Redesigning an Antibody Against a Plasmid Maintenance System Killer Family Protein

A largely helical surface, rich in arginine and lysine, is where our antibody Fv sits on its target, a plasmid maintenance system killer family protein from unclassified Cyanobacteriota. All structures and binding effects here are model predictions, not experimental findings.

Target: MIRSAGDKRTKRFLEGDRVKECEQISRKAQLLLRQLNRAKTLQDVSSPRYNRLHQLKGELKEFYSLSIDKQYRIIFRWDSENGDAHDVGITDYH

Starting binder: VH: EVQLVESGGGLVQPGKSLKLSCEASGFTLSDYDMHWVRQAPGRGLESVAYIDDDGDEIKYADAVKGRFTVSRDNAKNLLFLQMNILKSEDTAMYYCARADGGTLYWGQGTMVTVSS VL: DIQMTQSPSSLPASLGDRVTINCQASQDIFFYLNWYQQKPGKAPKLLIYYAELLEDGVPSRFSGSGSGRDSSFTISSLESEDIGSYYCQQGKEPPLTFGPGTKLEIK

The two are predicted to dock like this:
């Protein structure tokens, strides 16, 4: 279950606000966030492989990534004991 | 324009082999997983083979395991289906399909008829 | 493998009718469910992806819904050009699998 957003833009998006920076990906992002919100394990979001679920490296090593498309992804921390996602963010690959 | 063009179909006797090709254009084949899907005359759609974007993961329908081989040449934007030991039940239209997040975009198909 | 079922198998309907086709998966596929239209002698054409998203160029009378194991497809007002076969397909994991199809006929 999604418990927190990692930034104000993502929080507004999760609350249903129209976010200009996310407009082009809004429907896909909402569907992926719905899957993440229902997930009880990371395996629940690892399929299909097109989600490209993986753990980030370096400073973000506690984060996981799900691809929205080639430009954008969802990042989050995962609490395996409770099946919860924290600090959820929508970001580009830069 | 995105296009998938299948070729290599035809009439063939049982027990013989046939190789299908699919030429992709308008996109980079190596960015996508690819599928072969077939449809026997008057029947539904049936997945035949799956190959991921770099060719590391391959899956087959049970009915064709050990007889069919899918492969890809990403440098040439080509997908292949080698069909060995053909049976009458393999008679079908064969479609090449590009997968985009598990959603399929189809070529026009090539007909394979296996008959004495 | 994820098995797909679909009902009805044949659907006679009148022009202007609201038409609904149902699809079930053998396991949870979330929203990874697509709908295709196939006219005789033609390749399948994508109508709906991710259970509810309309493909570009597809008329708004077509819609989809569903999550988990159950999904449905609706034509709000049947037109003569909608005759053909309709297939659901799970996109969650390979091998991608299809429902057996629904033949839509004008009576």
């Amino acid at each position: 279950m999604i418990r927190s957003a990692g930034d104000k833009r993502t929080k507004r998006f999760l609350e249903g606000d129209r976010v200009k920076e996310c407009e082009q990906i809004s429907r896909k992002a909402q569907l992926l966030l719905r899957q993440l919100n229902r997930a009880k394990t990371l395996q629940d979001v690892s399929s299909p492989r097109y989600n490209r679920l993986h753990q980030l490296k370096g400073e973000l090593k506690e984060f996981y990534s799900l691809s929205i498309d080639k430009q954008y992804r969802i990042i989050f921390r995962w609490d395996s004991e409770n099946g919860d996602a924290h600090d959820v963010g929508i970001t580009d690959y830069h | 324009e995105v296009q998938l063009v299948e070729s290599g179909g035809g009439l063939v006797q049982p027990g013989k082999s046939l190789k299908l090709s699919c030429e992709a254009s308008g996109f980079t084949l190596s960015d996508y997983d690819m599928h072969w899907v077939r449809q026997a005359p008057g029947r539904g759609l049936e997945s035949v083979a799956y190959i991921d974007d770099d060719g590391d993961e391959i899956k087959y329908a049970d009915a064709v395991k050990g007889r069919f081989t899918v492969s890809r040449d990403n440098a040439k934007n080509l997908l292949f289906l080698q069909m060995n030991i053909l049976k009458s039940e393999d008679t079908a239209m064969y479609y090449c399909a590009r997968a985009d997040g598990g959603t399929l975009y189809w070529g026009q198909g090539t007909m394979v008829t296996v008959s004495s | 493998d994820i098995q797909m079922t679909q009902s009805p198998s044949s659907l006679p309907a009148s022009l202007g009718d609201r038409v609904t086709i149902n699809c079930q998966a053998s396991q949870d596929i979330f929203f990874y469910l697509n709908w295709y239209q196939q006219k005789p002698g033609k390749a399948p054409k994508l109508l709906i992806y991710y259970a509810e998203l309309l493909e570009d160029g597809v008329p708004s009378r077509f819609s989809g819904s569903g999550s988990g194991r159950d999904s449905s497809f609706t034509i709000s007002s049947l037109e003569s050009e909608d005759i053909g076969s309709y297939y659901c397909q799970q996109g969650k994991e390979p091998p991608l699998t299809f429902g057996p199809g629904t033949k839509l006929e004008i009576k």

Binder residues are marked HC (heavy chain) or LC (light chain) and numbered sequentially along each chain; unmarked residues are the target's. Each mutant is made from, and compared with, the incumbent, the best design so far.

Problem: Suppose HC Gly101Phe + LC Phe30Asn + LC Glu93Tyr is introduced. HC Gly101 grazes Tyr50, LC Phe30 packs against Gln35, and LC Glu93 brushes Ser47. What happens to predicted binding?

Solution: It weakens sharply, and no reliable pose emerges. Added bulk or lost packing could be responsible, but the replacements cannot be separated.

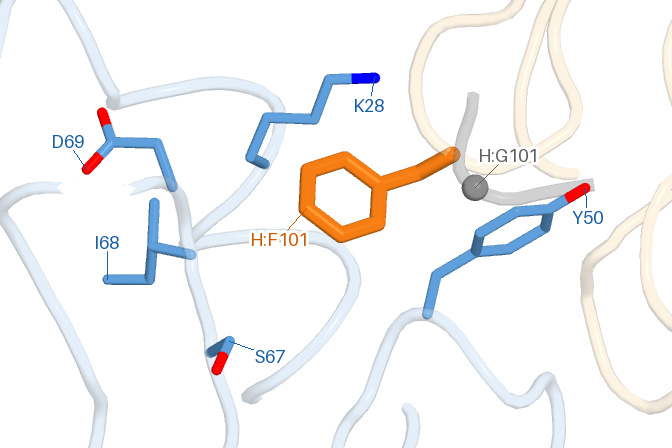
HC Gly101Phe near Lys28, Tyr50 and Ile68, with the old side chain gray, the new one orange and target residues blue. The close-ups each come from a single predicted structure, whose polar contacts are dashed; some don't hold up in repeat predictions, and the text doesn't count them.

Problem: True or false: HC Ala99Leu + HC Gly101Val + LC Glu93Thr weakens predicted binding. HC Ala99 has no lasting contact, while the other two lightly touch Tyr50 and Ser47, respectively.

Solution: True, and severely. The model finds no convincing pose; perhaps two branched side chains together distort CDR-H3.

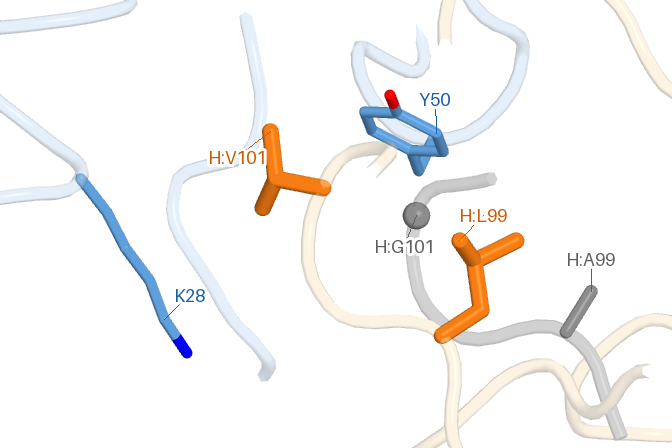
HC Ala99Leu + HC Gly101Val with Lys28 and Tyr50.

Problem: LC Glu52, in CDR-L2, forms a salt bridge with Arg34. Is the predicted effect of LC Glu52Asp on affinity positive, negative or null?

Solution: Negative, with no dependable pose. Aspartate keeps the charge but is one carbon shorter, and may reach Arg34 poorly in this setting.

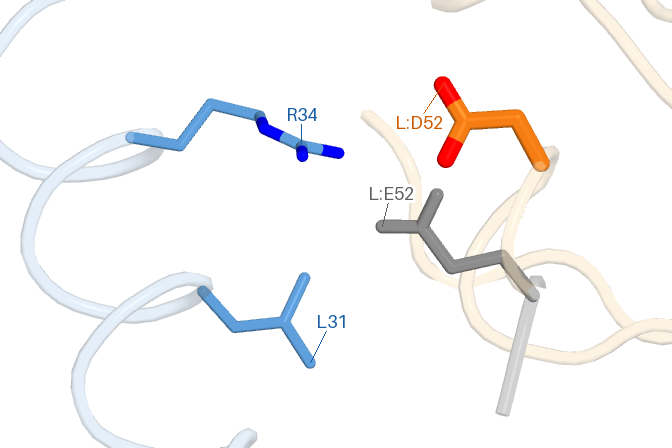
LC Glu52Asp with Leu31 and Arg34.

Problem: LC Asp28, in CDR-L1, pairs with Arg38. Does LC Asp28Lys make the binder weaker in the model?

Solution: Yes, much weaker. The pose is uncertain, but the reversed charge probably turns attraction to Arg38 into repulsion.

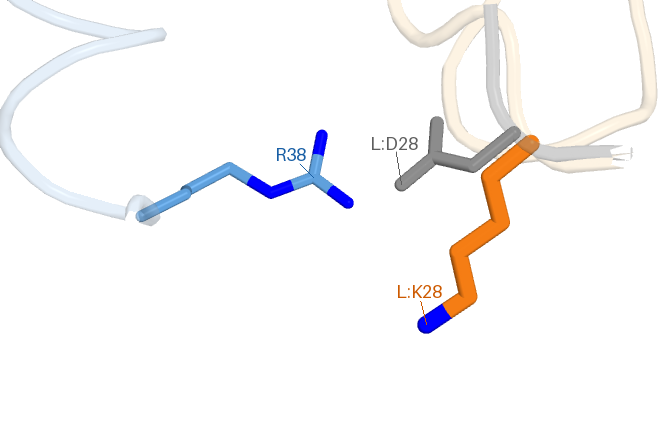
LC Asp28Lys beside Arg38, overlaid on the incumbent's pose.

Problem: Suppose we make HC Asp31Leu + LC Tyr32Glu + LC Lys92Arg. HC Asp31 forms a salt bridge with Lys70. LC Tyr32 hydrogen-bonds to Gln35 and Asn51 and packs against Gln35 and Pro48. LC Lys92 rests on Ser47, bonding through its backbone. How does predicted binding respond?

Solution: It falls steeply, leaving no trustworthy pose. Giving up both a salt bridge and a well-connected ring is plausibly too costly.

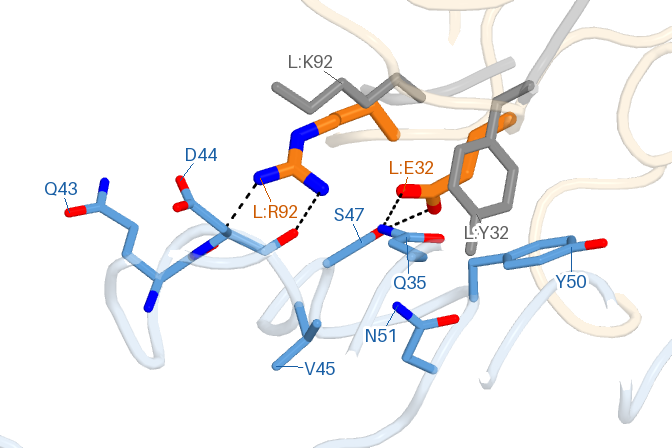
LC Tyr32Glu + LC Lys92Arg near Gln35, Ser47 and Asn51.

Problem: True or false: HC Asp31Ser + HC Gly101Met + LC Phe30Lys lowers predicted affinity. The original residues contact Lys70, Tyr50 and Gln35, respectively.

Solution: False; it barely moves, and the incumbent stays. In a shifted pose, HC Ser31 touches Lys70 without a salt bridge and LC Lys30 only skims Asp44. HC Met101 packs against Lys28, Leu31, Leu32 and Tyr50, which may offset those losses.

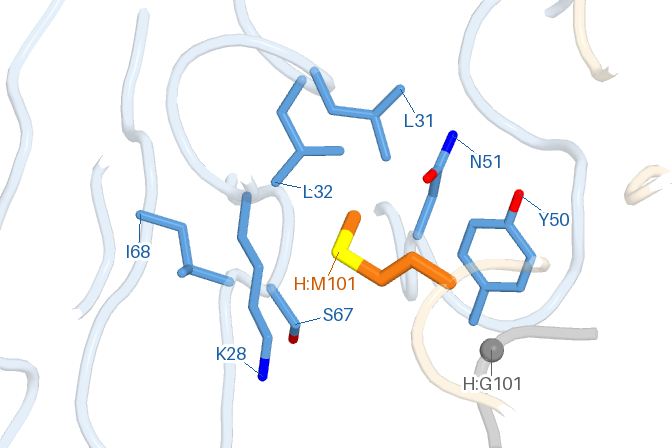
HC Gly101Met among Lys28, Leu31, Leu32 and Tyr50.

Problem: LC Leu53, in CDR-L2, lies against Arg27 and Leu31. Is the modelled effect of LC Leu53Asp positive, negative or null?

Solution: Essentially null, so it is not kept. The binder shifts and LC Asp53 pairs with Arg34, while HC Asp33 loses Arg49 and LC Phe31 leaves Leu31 and Leu32. Gains and losses appear to cancel.

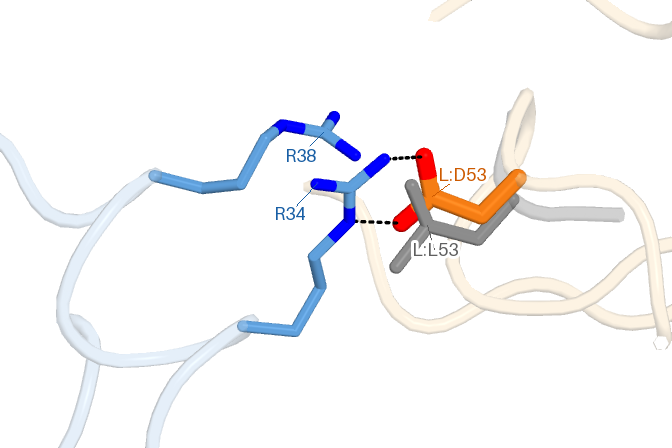
LC Leu53Asp with Arg34 and Arg38, the incumbent overlaid on the mutant's pose.

Problem: LC Tyr32 engages Gln35, Pro48 and Asn51, LC Leu53 covers Arg27 and Leu31, and LC Glu93 brushes Ser47. Does LC Tyr32Glu + LC Leu53Ile + LC Glu93Lys weaken predicted binding?

Solution: Yes, greatly, and no credible pose results. LC Tyr32Glu has now appeared in two poor mutants, making it a suspect, though it is never tested alone.

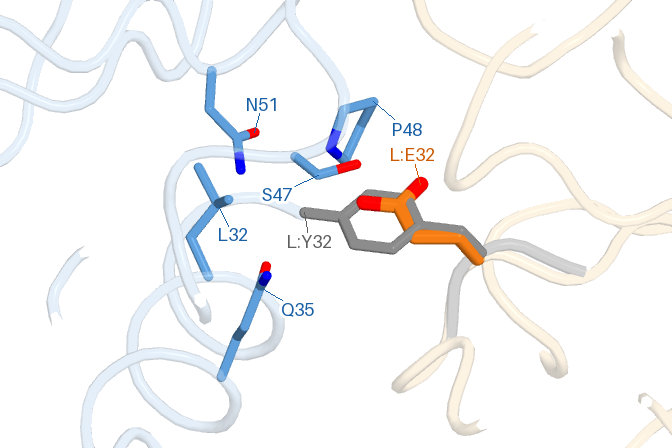
LC Tyr32Glu near Gln35, Pro48 and Asn51, overlaid on the incumbent's pose.

Problem: Suppose the binder carries HC Asp33Gly + HC Gly101Asp + LC Phe31Thr. HC Asp33 pairs with Arg49, HC Gly101 grazes Tyr50, and LC Phe31 packs against Leu31, Leu32 and Gln35. What binding should we expect?

Solution: Weaker binding is predicted, without a settled pose. Removing a salt bridge and an aromatic ring together may explain it.

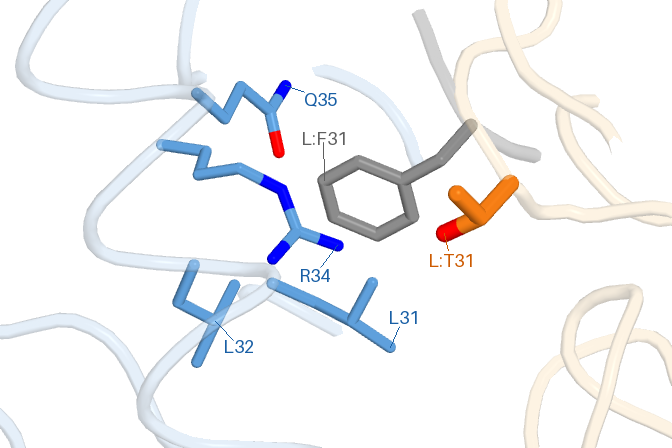
LC Phe31Thr with Leu31, Leu32 and Gln35.

Problem: HC Asp31, in CDR-H1, packs and pairs with Lys70. True or false: HC Asp31Leu alone reduces predicted affinity.

Solution: True, and the pose is unresolved. Leucine cannot pair with lysine. Serine cannot either, but its small polar side chain, or the accompanying replacements, may have softened the loss earlier.

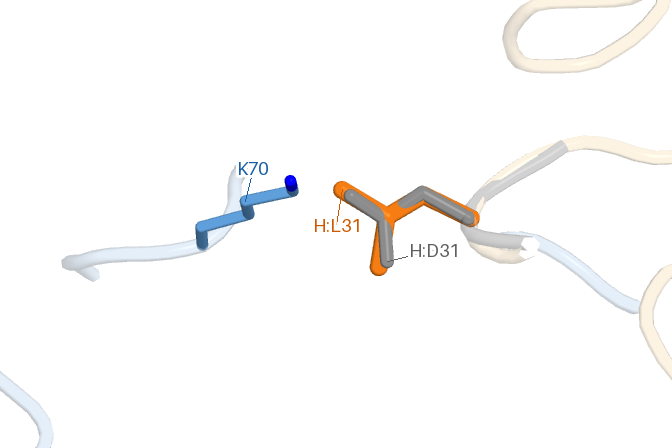
HC Asp31Leu beside Lys70, overlaid on the incumbent's pose.

Problem: HC Thr103 makes no stable contact, LC Phe31 lies on Leu31, Leu32 and Gln35, and LC Glu52 pairs with Arg34. Is the predicted effect of HC Thr103Gly + LC Phe31His + LC Glu52Asp positive, negative or null?

Solution: Strongly positive, and this mutant becomes the incumbent. The binder repositions, with LC His31 packing against Arg38 and LC Asp52 forming a salt bridge to it. HC Gly103 makes no steady contact, but nearby HC Asp100 and HC Tyr105 engage Arg27, and HC Asp33 trades Arg49 for Arg52. Since LC Glu52Asp alone was unfavorable, the shorter acid may suit only this new pose. No single replacement can claim the gain.

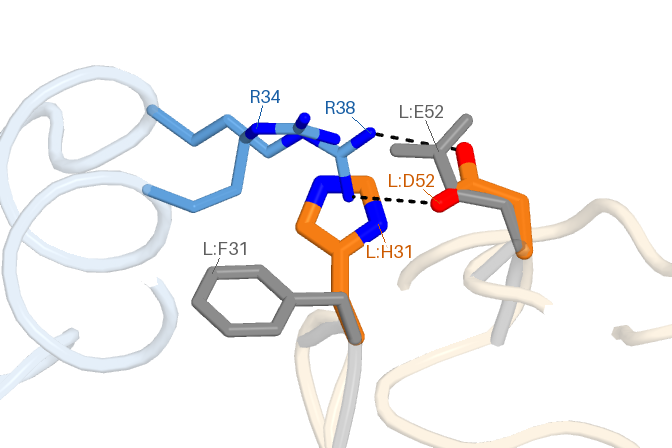
LC Phe31His + LC Glu52Asp with Arg34 and Arg38, the previous binder overlaid on the mutant's pose.

Problem: LC Tyr49, a framework residue, packs against Arg27 and Leu31. Does LC Tyr49Phe weaken the new incumbent's predicted binding?

Solution: Yes. Phenylalanine keeps both contacts, so they do not explain the decline. The hydroxyl may help in some less visible way.

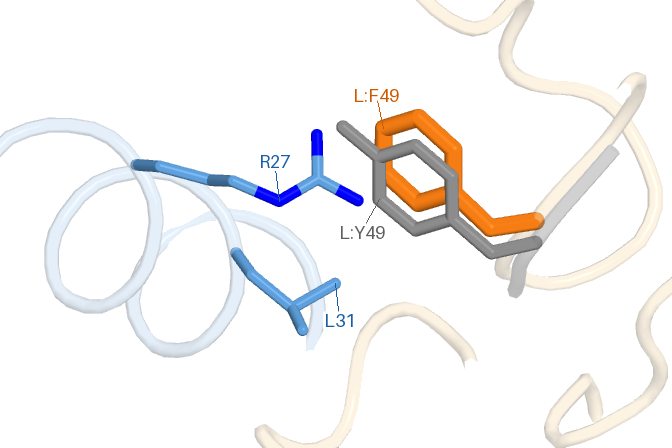
LC Tyr49Phe with Arg27 and Leu31.

Problem: Suppose LC Gly91Asp is made in CDR-L3, where the glycine just reaches Pro48. What happens to predicted binding?

Solution: It improves, and the replacement is carried forward. LC Asp91 only brushes Pro48 and Tyr50. Elsewhere, LC Asp52 adds a salt bridge to Arg34 while HC Asp100 loses its bridge to Arg27. The benefit may be indirect, perhaps from extra negative charge facing a basic surface.

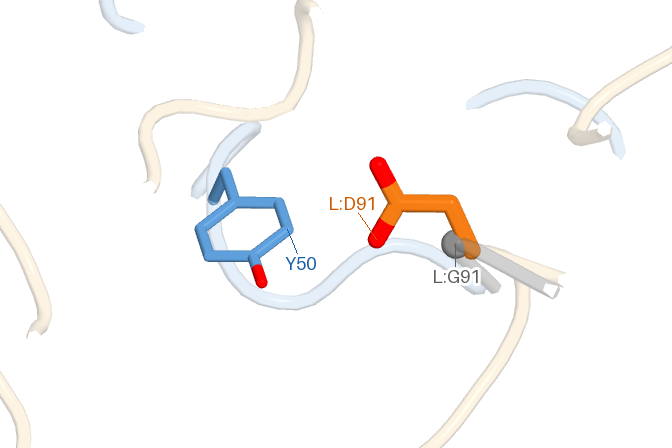
LC Gly91Asp beside Tyr50.

Problem: HC Gly101 grazes Leu31 and Tyr50, HC Tyr105 hydrogen-bonds to Arg27, and LC Tyr49 rests on Arg27 and Leu31. True or false: HC Gly101Ile + HC Tyr105Phe + LC Tyr49Asn weakens predicted binding.

Solution: False; it is about level, and the incumbent holds. HC Ile101 packs against Lys28, Leu31, Leu32 and Tyr50, as methionine did. However, HC Phe105 cannot keep the hydrogen bond, LC Asn49 hardly reaches Leu31, and HC His35 loses its bond to Tyr50. The new packing may simply repay these losses.

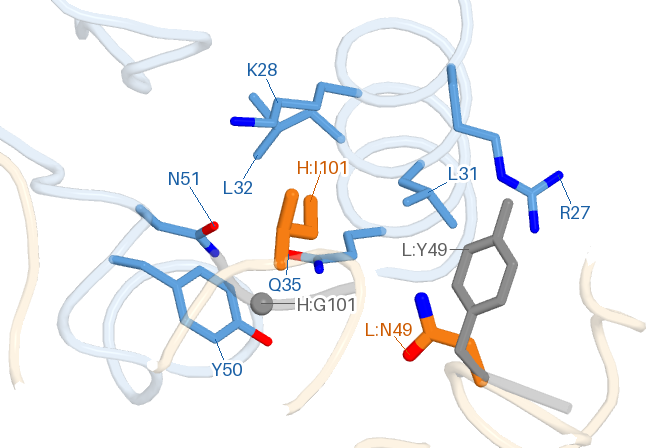
HC Gly101Ile + LC Tyr49Asn near Arg27, Lys28, Leu31 and Tyr50.

Problem: HC Asp33 packs against Tyr50 and pairs with Arg52. LC Tyr32 hydrogen-bonds to Gln35 and the Asp44 backbone and lies on Gln35 and Pro48. LC Tyr49 covers Arg27 and Leu31. Is the predicted effect of HC Asp33Glu + LC Tyr32Leu + LC Tyr49His positive, negative or null?

Solution: Strongly negative. HC Glu33 keeps Tyr50 but loses Arg52, and LC Leu32 touches Ser47 and Pro48 without hydrogen bonding. LC His49 bonds to Arg27 in place of the former packing, and HC His35 releases Tyr50. Together, the lost polar contacts probably outweigh the one gained.

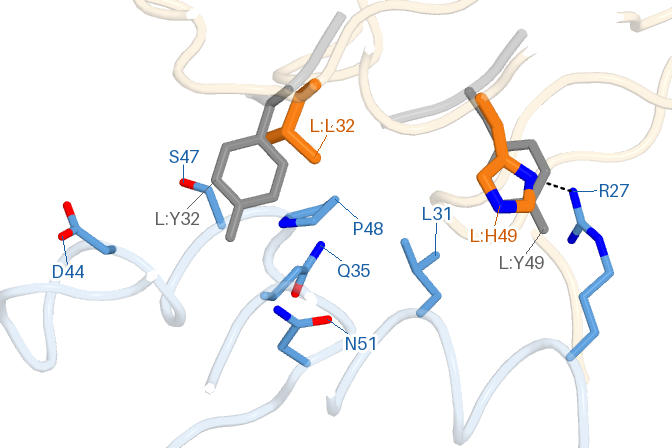
LC Tyr32Leu + LC Tyr49His near Arg27, Gln35, Asp44 and Pro48.

The best design overall carries HC Thr103Gly + LC Phe31His + LC Glu52Asp + LC Gly91Asp. Its predicted binding is far better than the starting binder's, with moderate confidence in the interface.

Final binder: VH: EVQLVESGGGLVQPGKSLKLSCEASGFTLSDYDMHWVRQAPGRGLESVAYIDDDGDEIKYADAVKGRFTVSRDNAKNLLFLQMNILKSEDTAMYYCARADGGGLYWGQGTMVTVSS VL: DIQMTQSPSSLPASLGDRVTINCQASQDIFHYLNWYQQKPGKAPKLLIYYADLLEDGVPSRFSGSGSGRDSSFTISSLESEDIGSYYCQQDKEPPLTFGPGTKLEIK

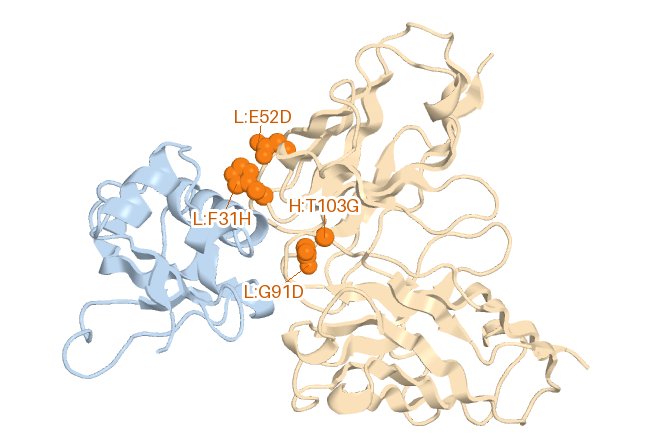
The final complex, with the target pale blue, the binder pale orange and replaced side chains as orange spheres.

The predictions favor acids placed against this target's basic residues: LC Asp52 at Arg34 and Arg38, LC Glu55 at Arg27, HC Glu57 at Arg49, and HC Asp33, HC Asp53 and HC Asp54 around Arg52 and Lys70. Aspartate at LC 91 also helps, despite little direct contact.

Between these charges, the model favors rings, especially those that can hydrogen-bond: LC Tyr32 on Gln35 and Pro48, LC Tyr49 and LC Tyr50 over Leu31, LC His31 at Arg38, HC Tyr105 at Arg27, and HC His35 at the target's Tyr50. Methionine or isoleucine fits at HC 101, but neither brings a net gain in the combinations tried.

The predictions argue against placing a positive charge opposite Arg38, swapping a salt-bridging acid for leucine, or removing the hydroxyl of LC Tyr49, and every mutant lacking LC Tyr32 fares badly. Even a conservative replacement needs judging in context, since the acid length that suits one pose may not suit another.